# Side-chain swaps in a nanobody against a Pseudomonas peptidoglycan binding-like domain-containing protein

Target sequence: MQQPYYTTPYLLSDALASRQGVALVVCVQKALAEREYYTGEIDGIVGQETETALFLFQMDLELNITGSINSATLEKLNIDTPEWFSQ

Starting nanobody (VHH): EVQLVESGGRLVRTGGSLRLSCAASGFTDEPNMVGWFRQAPGKEREVVAAIRLEGGSTWHADFVKGRFTISRDNAKNTVYLQMNSLKPEDTAVYYCAAIVPDEDGGFEGYWGQGTQVTVSS

Modelled complex:
């Protein structure tokens, strides 16, 4: 049996798959890295390491723990929520 | 080697109860957080409940609030999910996961193999 790290594809929303979405994820990864939650590659892809950093950040900030980028999380990262992003 | 082993999943009737266990071994440092996740066929994985091991604070998703309770047995390095008032929509594979500090100053996640919970009408 394969090591149980998740390879379950998170289905990217169309918004996050766009050029604008990749740029947003890069900003999120940089912000998480600055706060010492993230040490992975800054690649604009929400992979397992980005999801793990989001879980822990959300727990520490007493947000809903989703492992996903949302407006409440962006606010706590001091990232302006783009108008195209509605989550 | 770090291992998480889930147990307790089985078939139960609507309204029934189950207790899932997540036994942890091989950790050099105490995990920062342990959580329960679930994934139903054709759906995305979702966080059900989490516990921060320092301080013991807990979080539960709205869809399980009042029905599921995460807890920890400090003496046994075991985290539990008590599941009451089960509904067919709770049918899923349940996973536990732990987040620990890694060697380069970040965090690493470890996942168990999952345990199947099936709730019949």
């Amino acid at each position: 049996m394969q090591q149980p790290y998740y390879t379950t594809p998170y289905l990217l929303s169309d918004a996050l798959a766009s050029r604008q979405g990749v740029a947003l994820v890069v900003c999120v990864q940089k912000a998480l890295a600055e706060r010492e939650y993230y040490t992975g590659e800054i690649d604009g892809i929400v992979g397992q390491e980005t999801e793990t950093a989001l879980f822990l950040f959300q727990m520490d900030l007493e947000l809903n723990i989703t492992g996903s980028i949302n407006s409440a999380t962006l606010e706590k990262l001091n990232i302006d929520t783009p108008e195209w992003f509605s989550q | 080697e770090v291992q998480l082993v889930e147990s307790g999943g089985r078939l139960v009737r609507t309204g029934g109860s189950l207790r899932l266990s997540c036994a942890a071994s091989g950790f050099t440092d105490e995990p920062n957080m342990v959580g329960w996740f679930r994934q139903a066929p054709g759906k995305e994985r979702e966080v059900v409940a989490a516990i921060r091991l320092e301080g013991g604070s807990t979080w539960h998703a709205d869809f399980v609030k009042g029905r599921f309770t995460i807890s920890r047995d400090n003496a046994k390095n075991t985290v539990y999910l008590q599941m009451n008032s089960l509904k067919p929509e709770d049918t899923a594979v349940y996973y536990c996961a732990a987040i620990v500090p890694d060697e380069d100053g970040g965090f690493e996640g470890y996942w168990g193999q999952g345990t199947q919970v099936t709730v019949s009408s």

The site combines helical target residues (Q48, E49, T52, A53, F55, L56, M59, D60) with target loops (E36, Y37, T39 and L63 to T66). Numbering is sequential along each chain, not by antibody convention. Target residues are labelled as such, and all others are the nanobody's.

At the start, M33, F37, V47 and I99 surround target F55. R52 pairs with target D60, W59 rests on target N64 and I65, and F107 lies against target Y37 and L56. All structures and outcomes here are computed predictions, unverified by experiment.

## I51→P + R52→E

The predicted binding verdict on I51→P + R52→E is that it worsens the starting design. In CDR2, I51 only grazes target M59, while R52 lies on it and forms a salt bridge with target D60. The mutant cannot be placed reliably. Glutamate may repel target D60 and proline may distort the backbone, but the two effects cannot be separated.

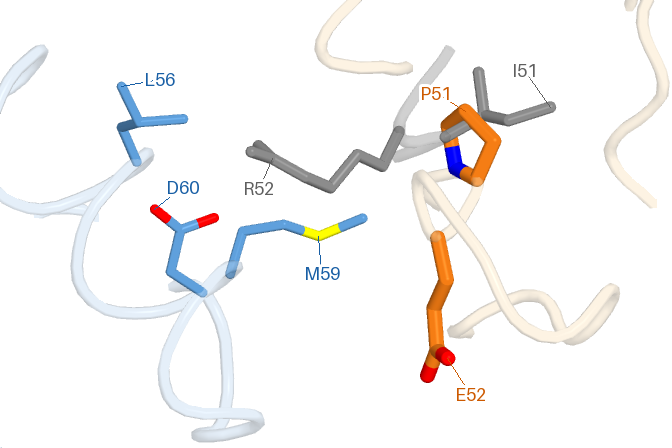
I51→P + R52→E laid onto the earlier pose, with old side chains gray, new ones orange and target L56, M59 and D60 blue. Here and below, any dashes link polar atoms that lie close in one sampled model; the discussion ignores those that don't recur across predictions.

## G109→M

As a variant of the starting design, G109→M is predicted to be a far stronger binder, and it is carried forward. The CDR3 glycine scarcely reaches target Q48 and T52, whereas methionine settles against target F55. M33 also gains target L56 and I65. The added hydrophobic burial probably outweighs losing the R45 salt bridge to target E51 and the packing of D104 against target T39.

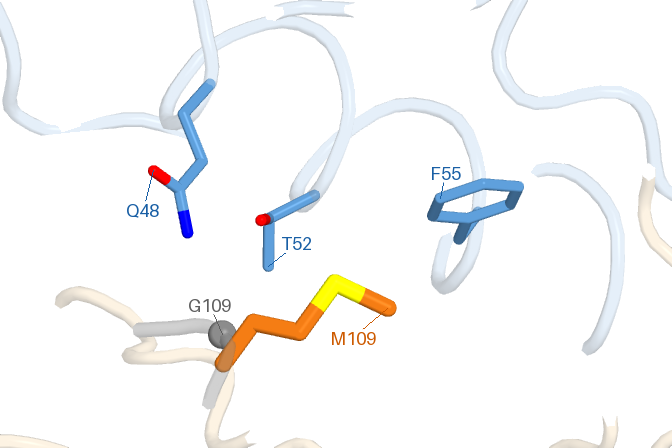
G109→M with target Q48, T52 and F55.

## R52→G + F107→V

R52→G + F107→V yields a nanobody expected to grip far less firmly than the best design so far. No reliable pose emerges. Glycine removes the side chain that pairs with target D60, and valine may be too short to replace phenylalanine against target Y37 and L56. Either loss could be responsible.

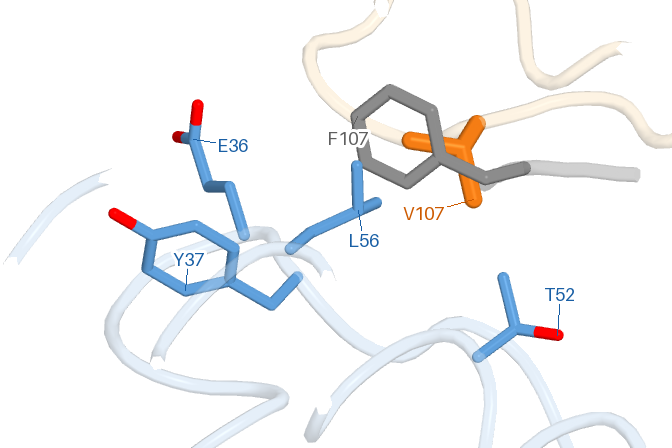
F107→V with target E36, Y37, T52 and L56.

## S57→A + F107→L

Predicted affinity for S57→A + F107→L goes up, and both swaps are kept. Position 57 in CDR2 only brushes target M59, before and after. L107 gives up target Y37 but holds target L56, which N32 and R52 now also contact. The smaller leucine may let the loops close around that residue, although this mutant isolates neither swap.

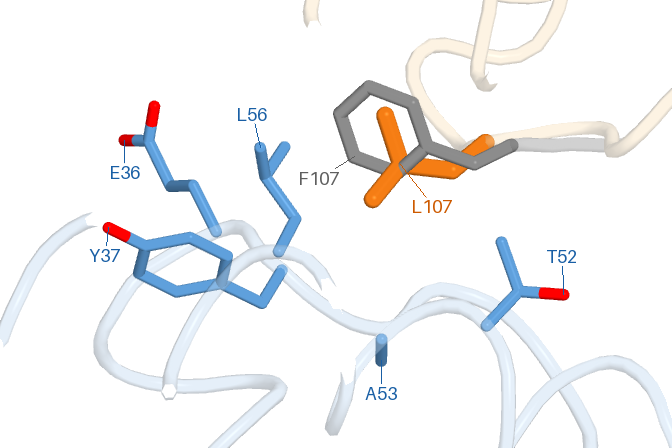
F107→L with target Y37, T52, A53 and L56.

## G105→H + G106→Y

The computed annotation for G105→H + G106→Y is affinity-reducing. Both CDR3 glycines skim target T39. Histidine adds nothing, while tyrosine makes fuller contact with that threonine. The contacts do not explain the decline, though two bulky rings might strain the loop.

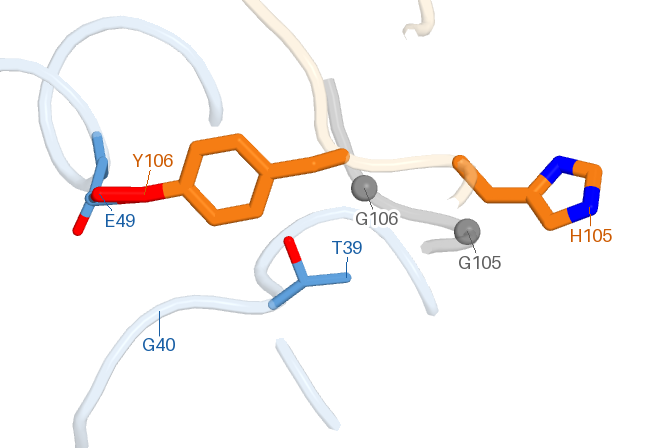
G105→H + G106→Y with target T39, G40 and E49.

## D29→F

The verdict on D29→F is that modelled binding holds about steady, and the swap is not kept. Neither side chain at this CDR1 position makes lasting contact with the target, which probably explains why trading a charge for an aromatic ring matters so little.

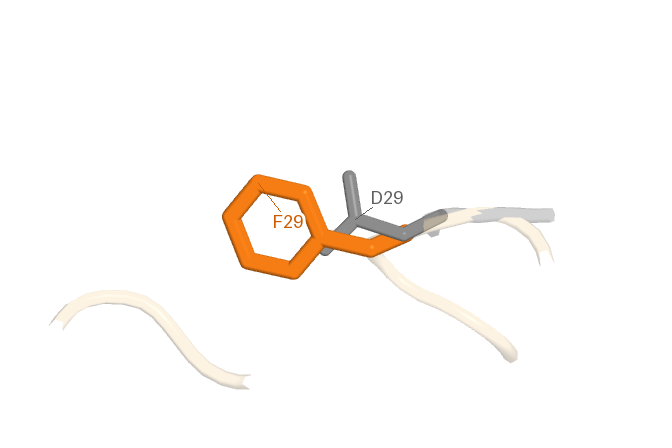
D29→F, with no target residue near enough to draw.

## D104→E + G105→P + E108→D

As a variant of the best design so far, D104→E + G105→P + E108→D is a weaker predicted binder. Proline meets target T39 with both packing and a backbone hydrogen bond, where glycine hardly touches. Positions 104 and 108 lose their faint contacts with target T39 and T52, respectively. A reshaped loop may cost more than the new bond returns.

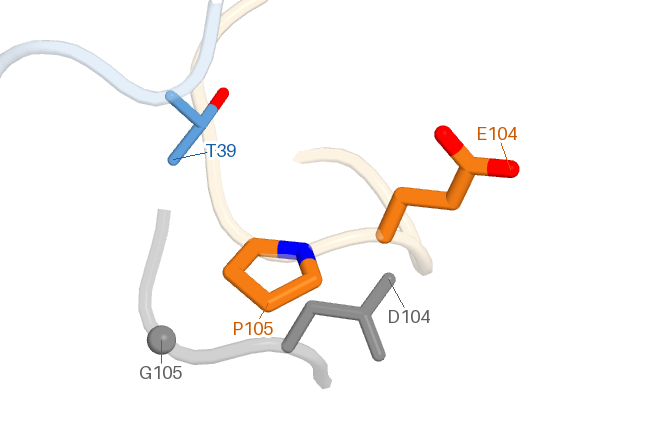
D104→E + G105→P with target T39.

## N32→L + P101→R + G106→V

N32→L + P101→R + G106→V yields a nanobody predicted to grip more firmly, and it becomes the best design so far. In CDR1, leucine takes over asparagine's contact with target L56, plausibly a better hydrophobic match. In CDR3, R101 hydrogen-bonds to the backbone of target E36, where proline has no stable contact. V106 only skims target T39 and E49. The credit belongs to the three swaps together.

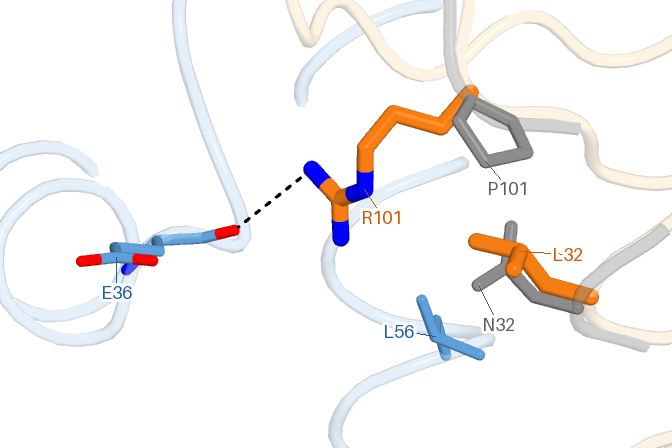
N32→L + P101→R with target E36 and L56.

## M33→F + W59→F + L107→Y

Predicted affinity for M33→F + W59→F + L107→Y drops sharply. F33 keeps target F55 and L56 but loses target M59 and I65, and F59 exchanges target N64 for target E62. Y107 hydrogen-bonds to the backbone of target E36, while R101 ceases to. L32 and R52 leave target L56, although I99 gains it. The new rings may fit the hydrophobic surface less closely.

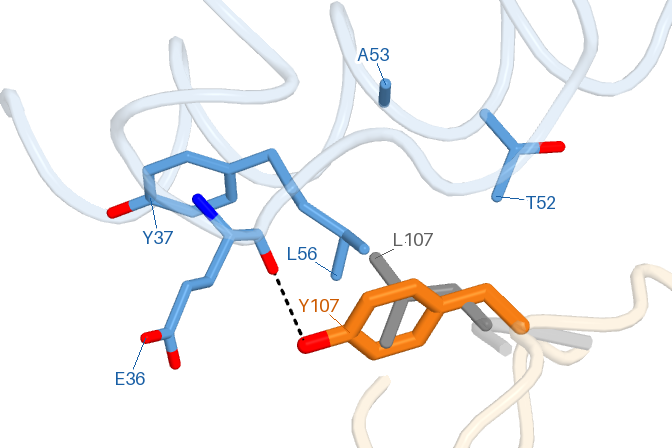
L107→Y with target E36, Y37 and L56.

## G105→R

G105→R is annotated as roughly affinity-neutral in the prediction, and it is not adopted. Arginine replaces a glancing contact with target T39 by a salt bridge to target E36. Ion pairs at an interface's edge often barely repay the cost of shedding water and ordering a long side chain, which may apply here.

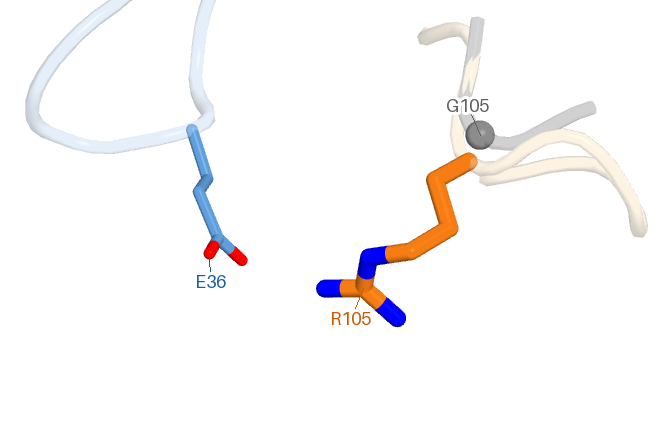
G105→R with target E36.

## D104→S + V106→A + E108→P

For D104→S + V106→A + E108→P, the verdict is worsened predicted binding. Position 104 has no lasting contact either way. A106 loses a light touch on target E49, P108 loses one on target T52, and framework V47 parts from target I65. That distant loss suggests that changes in CDR3 can shift how the whole nanobody sits.

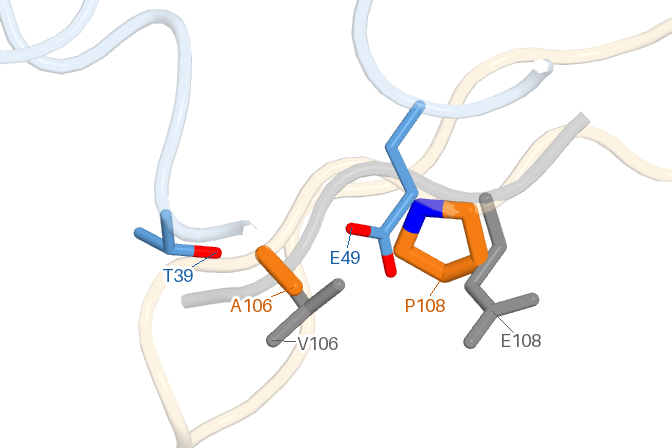
V106→A + E108→P with target T39 and E49.

## R52→K + I99→Y

Relative to the best design so far, R52→K + I99→Y is modelled as a far weaker binder. Before the swaps, R52 engages target L56, M59 and D60, and I99 in CDR3 sits against target T52. The mutant has no dependable pose, so any explanation is tentative. Lysine keeps the charge but lacks arginine's flat hydrogen-bonding head, and tyrosine may crowd the helix.

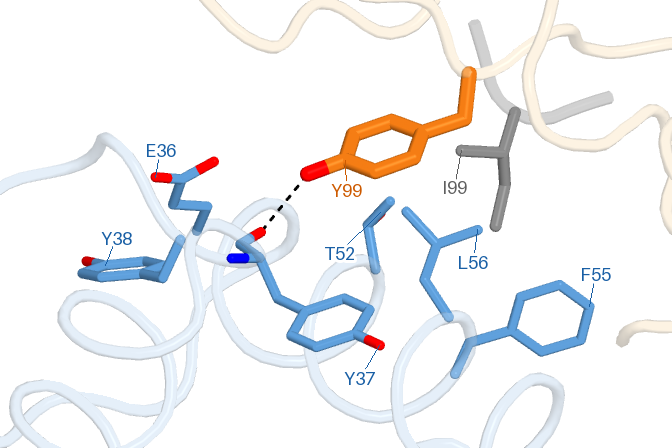
I99→Y with target Y37, T52, F55 and L56.

## M33→L + G105→A + E108→D

M33→L + G105→A + E108→D yields a nanobody with a looser predicted grip. M33 spans target F55, L56, M59 and I65, but branched leucine retains only target L56 and M59. A105 stays marginal at target T39, and D108 no longer brushes target T52. Losing methionine's reach is a plausible cause, though it is not tested alone.

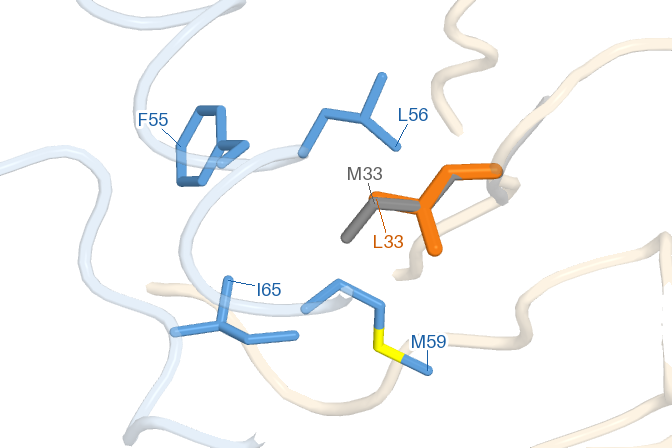
M33→L with target F55, L56, M59 and I65.

## W59→H + V106→L

Predicted affinity for W59→H + V106→L goes down. In CDR2, histidine keeps target M59 and I65 but not target N64, and M33 loses target F55 and I65. Meanwhile L106 presses on target T39 and E49, G105 gains a backbone hydrogen bond to target T39, and L107 reaches target A53. These CDR3 gains apparently cannot offset the central losses.

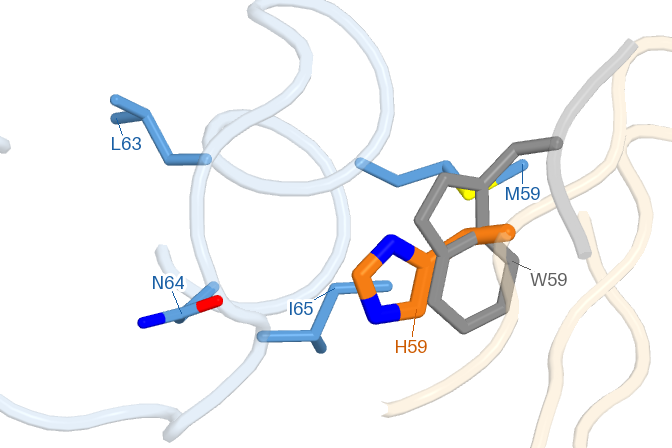
W59→H with target M59, L63, N64 and I65.

## L32→V + I99→N

The computed annotation for L32→V + I99→N is strongly affinity-reducing. L32 and I99 rest on target L56 and T52, respectively, but the mutant's placement is too uncertain to assign contacts. Valine shortens one hydrophobic side chain and asparagine makes the other polar, so either could undermine packing along the helix.

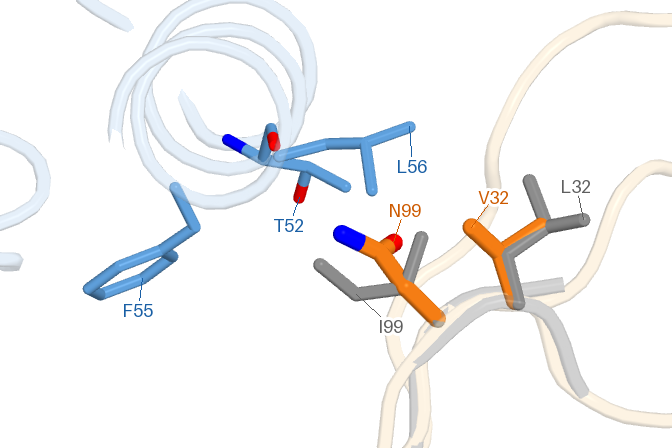
L32→V + I99→N laid onto the earlier pose, with target T52, F55 and L56.

## A50→L + V106→K

The verdict on A50→L + V106→K is that predicted binding worsens greatly. Both positions go from marginal to close contact: L50 in CDR2 meets target I65, and K106 forms a salt bridge with target E49. However, M33 and V47 lose target I65, and W59 loses target N64. Leucine may act as a wedge, or lysine may draw the nanobody out of position.

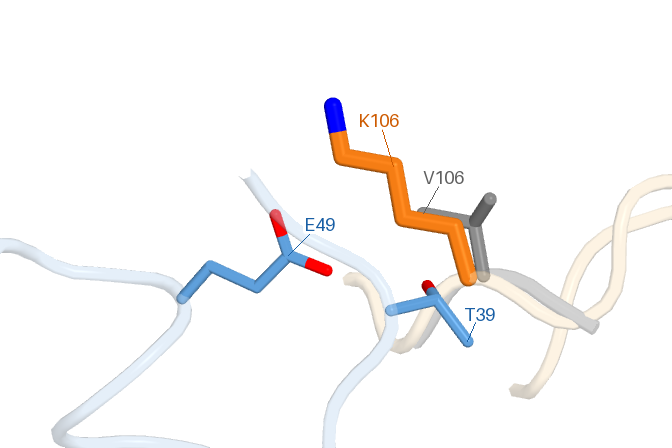
V106→K with target T39 and E49, the old binder laid onto the new pose.

## L107→F

As a variant of the best design so far, L107→F is predicted to be a far weaker binder. Both side chains contact target Y37 and L56. With phenylalanine restored, I99 gains target L56, but R52 loses it and R101 loses its bond to the backbone of target E36. This lone swap isolates the preference for leucine in this background, probably because the ring displaces other contacts.

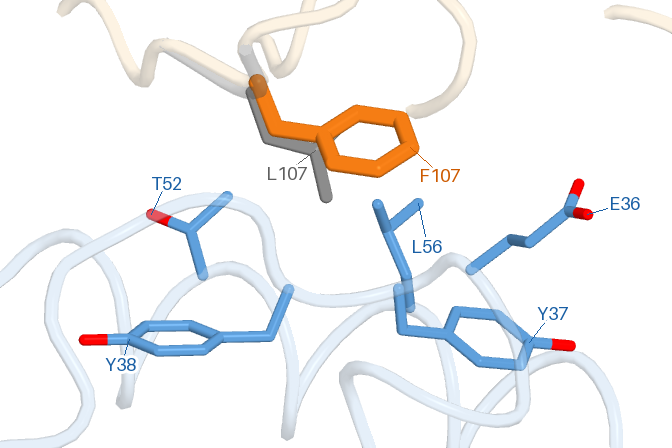
L107→F with target E36, Y37 and L56, the old binder laid onto the new pose.

## N32→L + S57→A + P101→R + G106→V + F107→L + G109→M

The overall best design carries these six swaps. It is predicted to bind far better than the start, with moderate confidence in the modelled interface.

Final nanobody: EVQLVESGGRLVRTGGSLRLSCAASGFTDEPLMVGWFRQAPGKEREVVAAIRLEGGATWHADFVKGRFTISRDNAKNTVYLQMNSLKPEDTAVYYCAAIVRDEDGVLEMYWGQGTQVTVSS

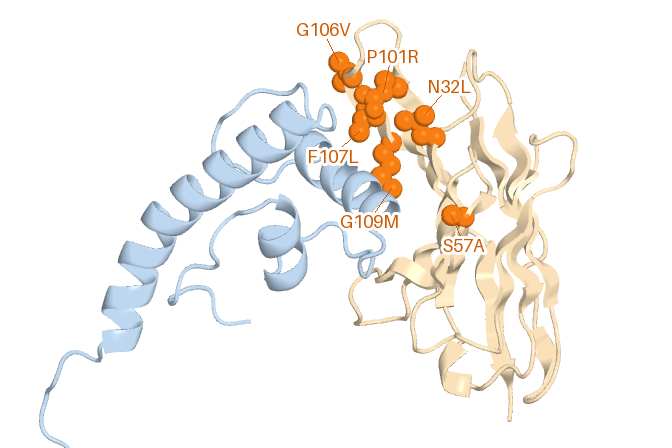
The final complex, with the target pale blue, the nanobody pale orange and side chains that differ from the start as orange spheres.

## What the target wants from a binder

The predictions favor hydrophobic coverage of target F55, L56, M59 and I65. Flexible methionines at 33 and 109 join F37 and V47 around target F55, leucines at 32 and 107 cover target L56, and aliphatic I99 meets target T52. The broad ring of W59 spans target M59, N64 and I65. Arginines supply the polar contacts, R52 with target D60 and R101 with the backbone of target E36. Only M109 and L107 are supported by single swaps; the other preferences rest on contacts and combined mutants.

The predictions disfavor aromatic rings at 107, along with combinations that replace M33, R52, W59, I99 or E108, or enlarge A50. Mutants that add contacts with target T39 or salt bridges to target E36 or E49 bring no predicted gain. A new contact at the edge is therefore best judged by whether the central hydrophobic packing survives it.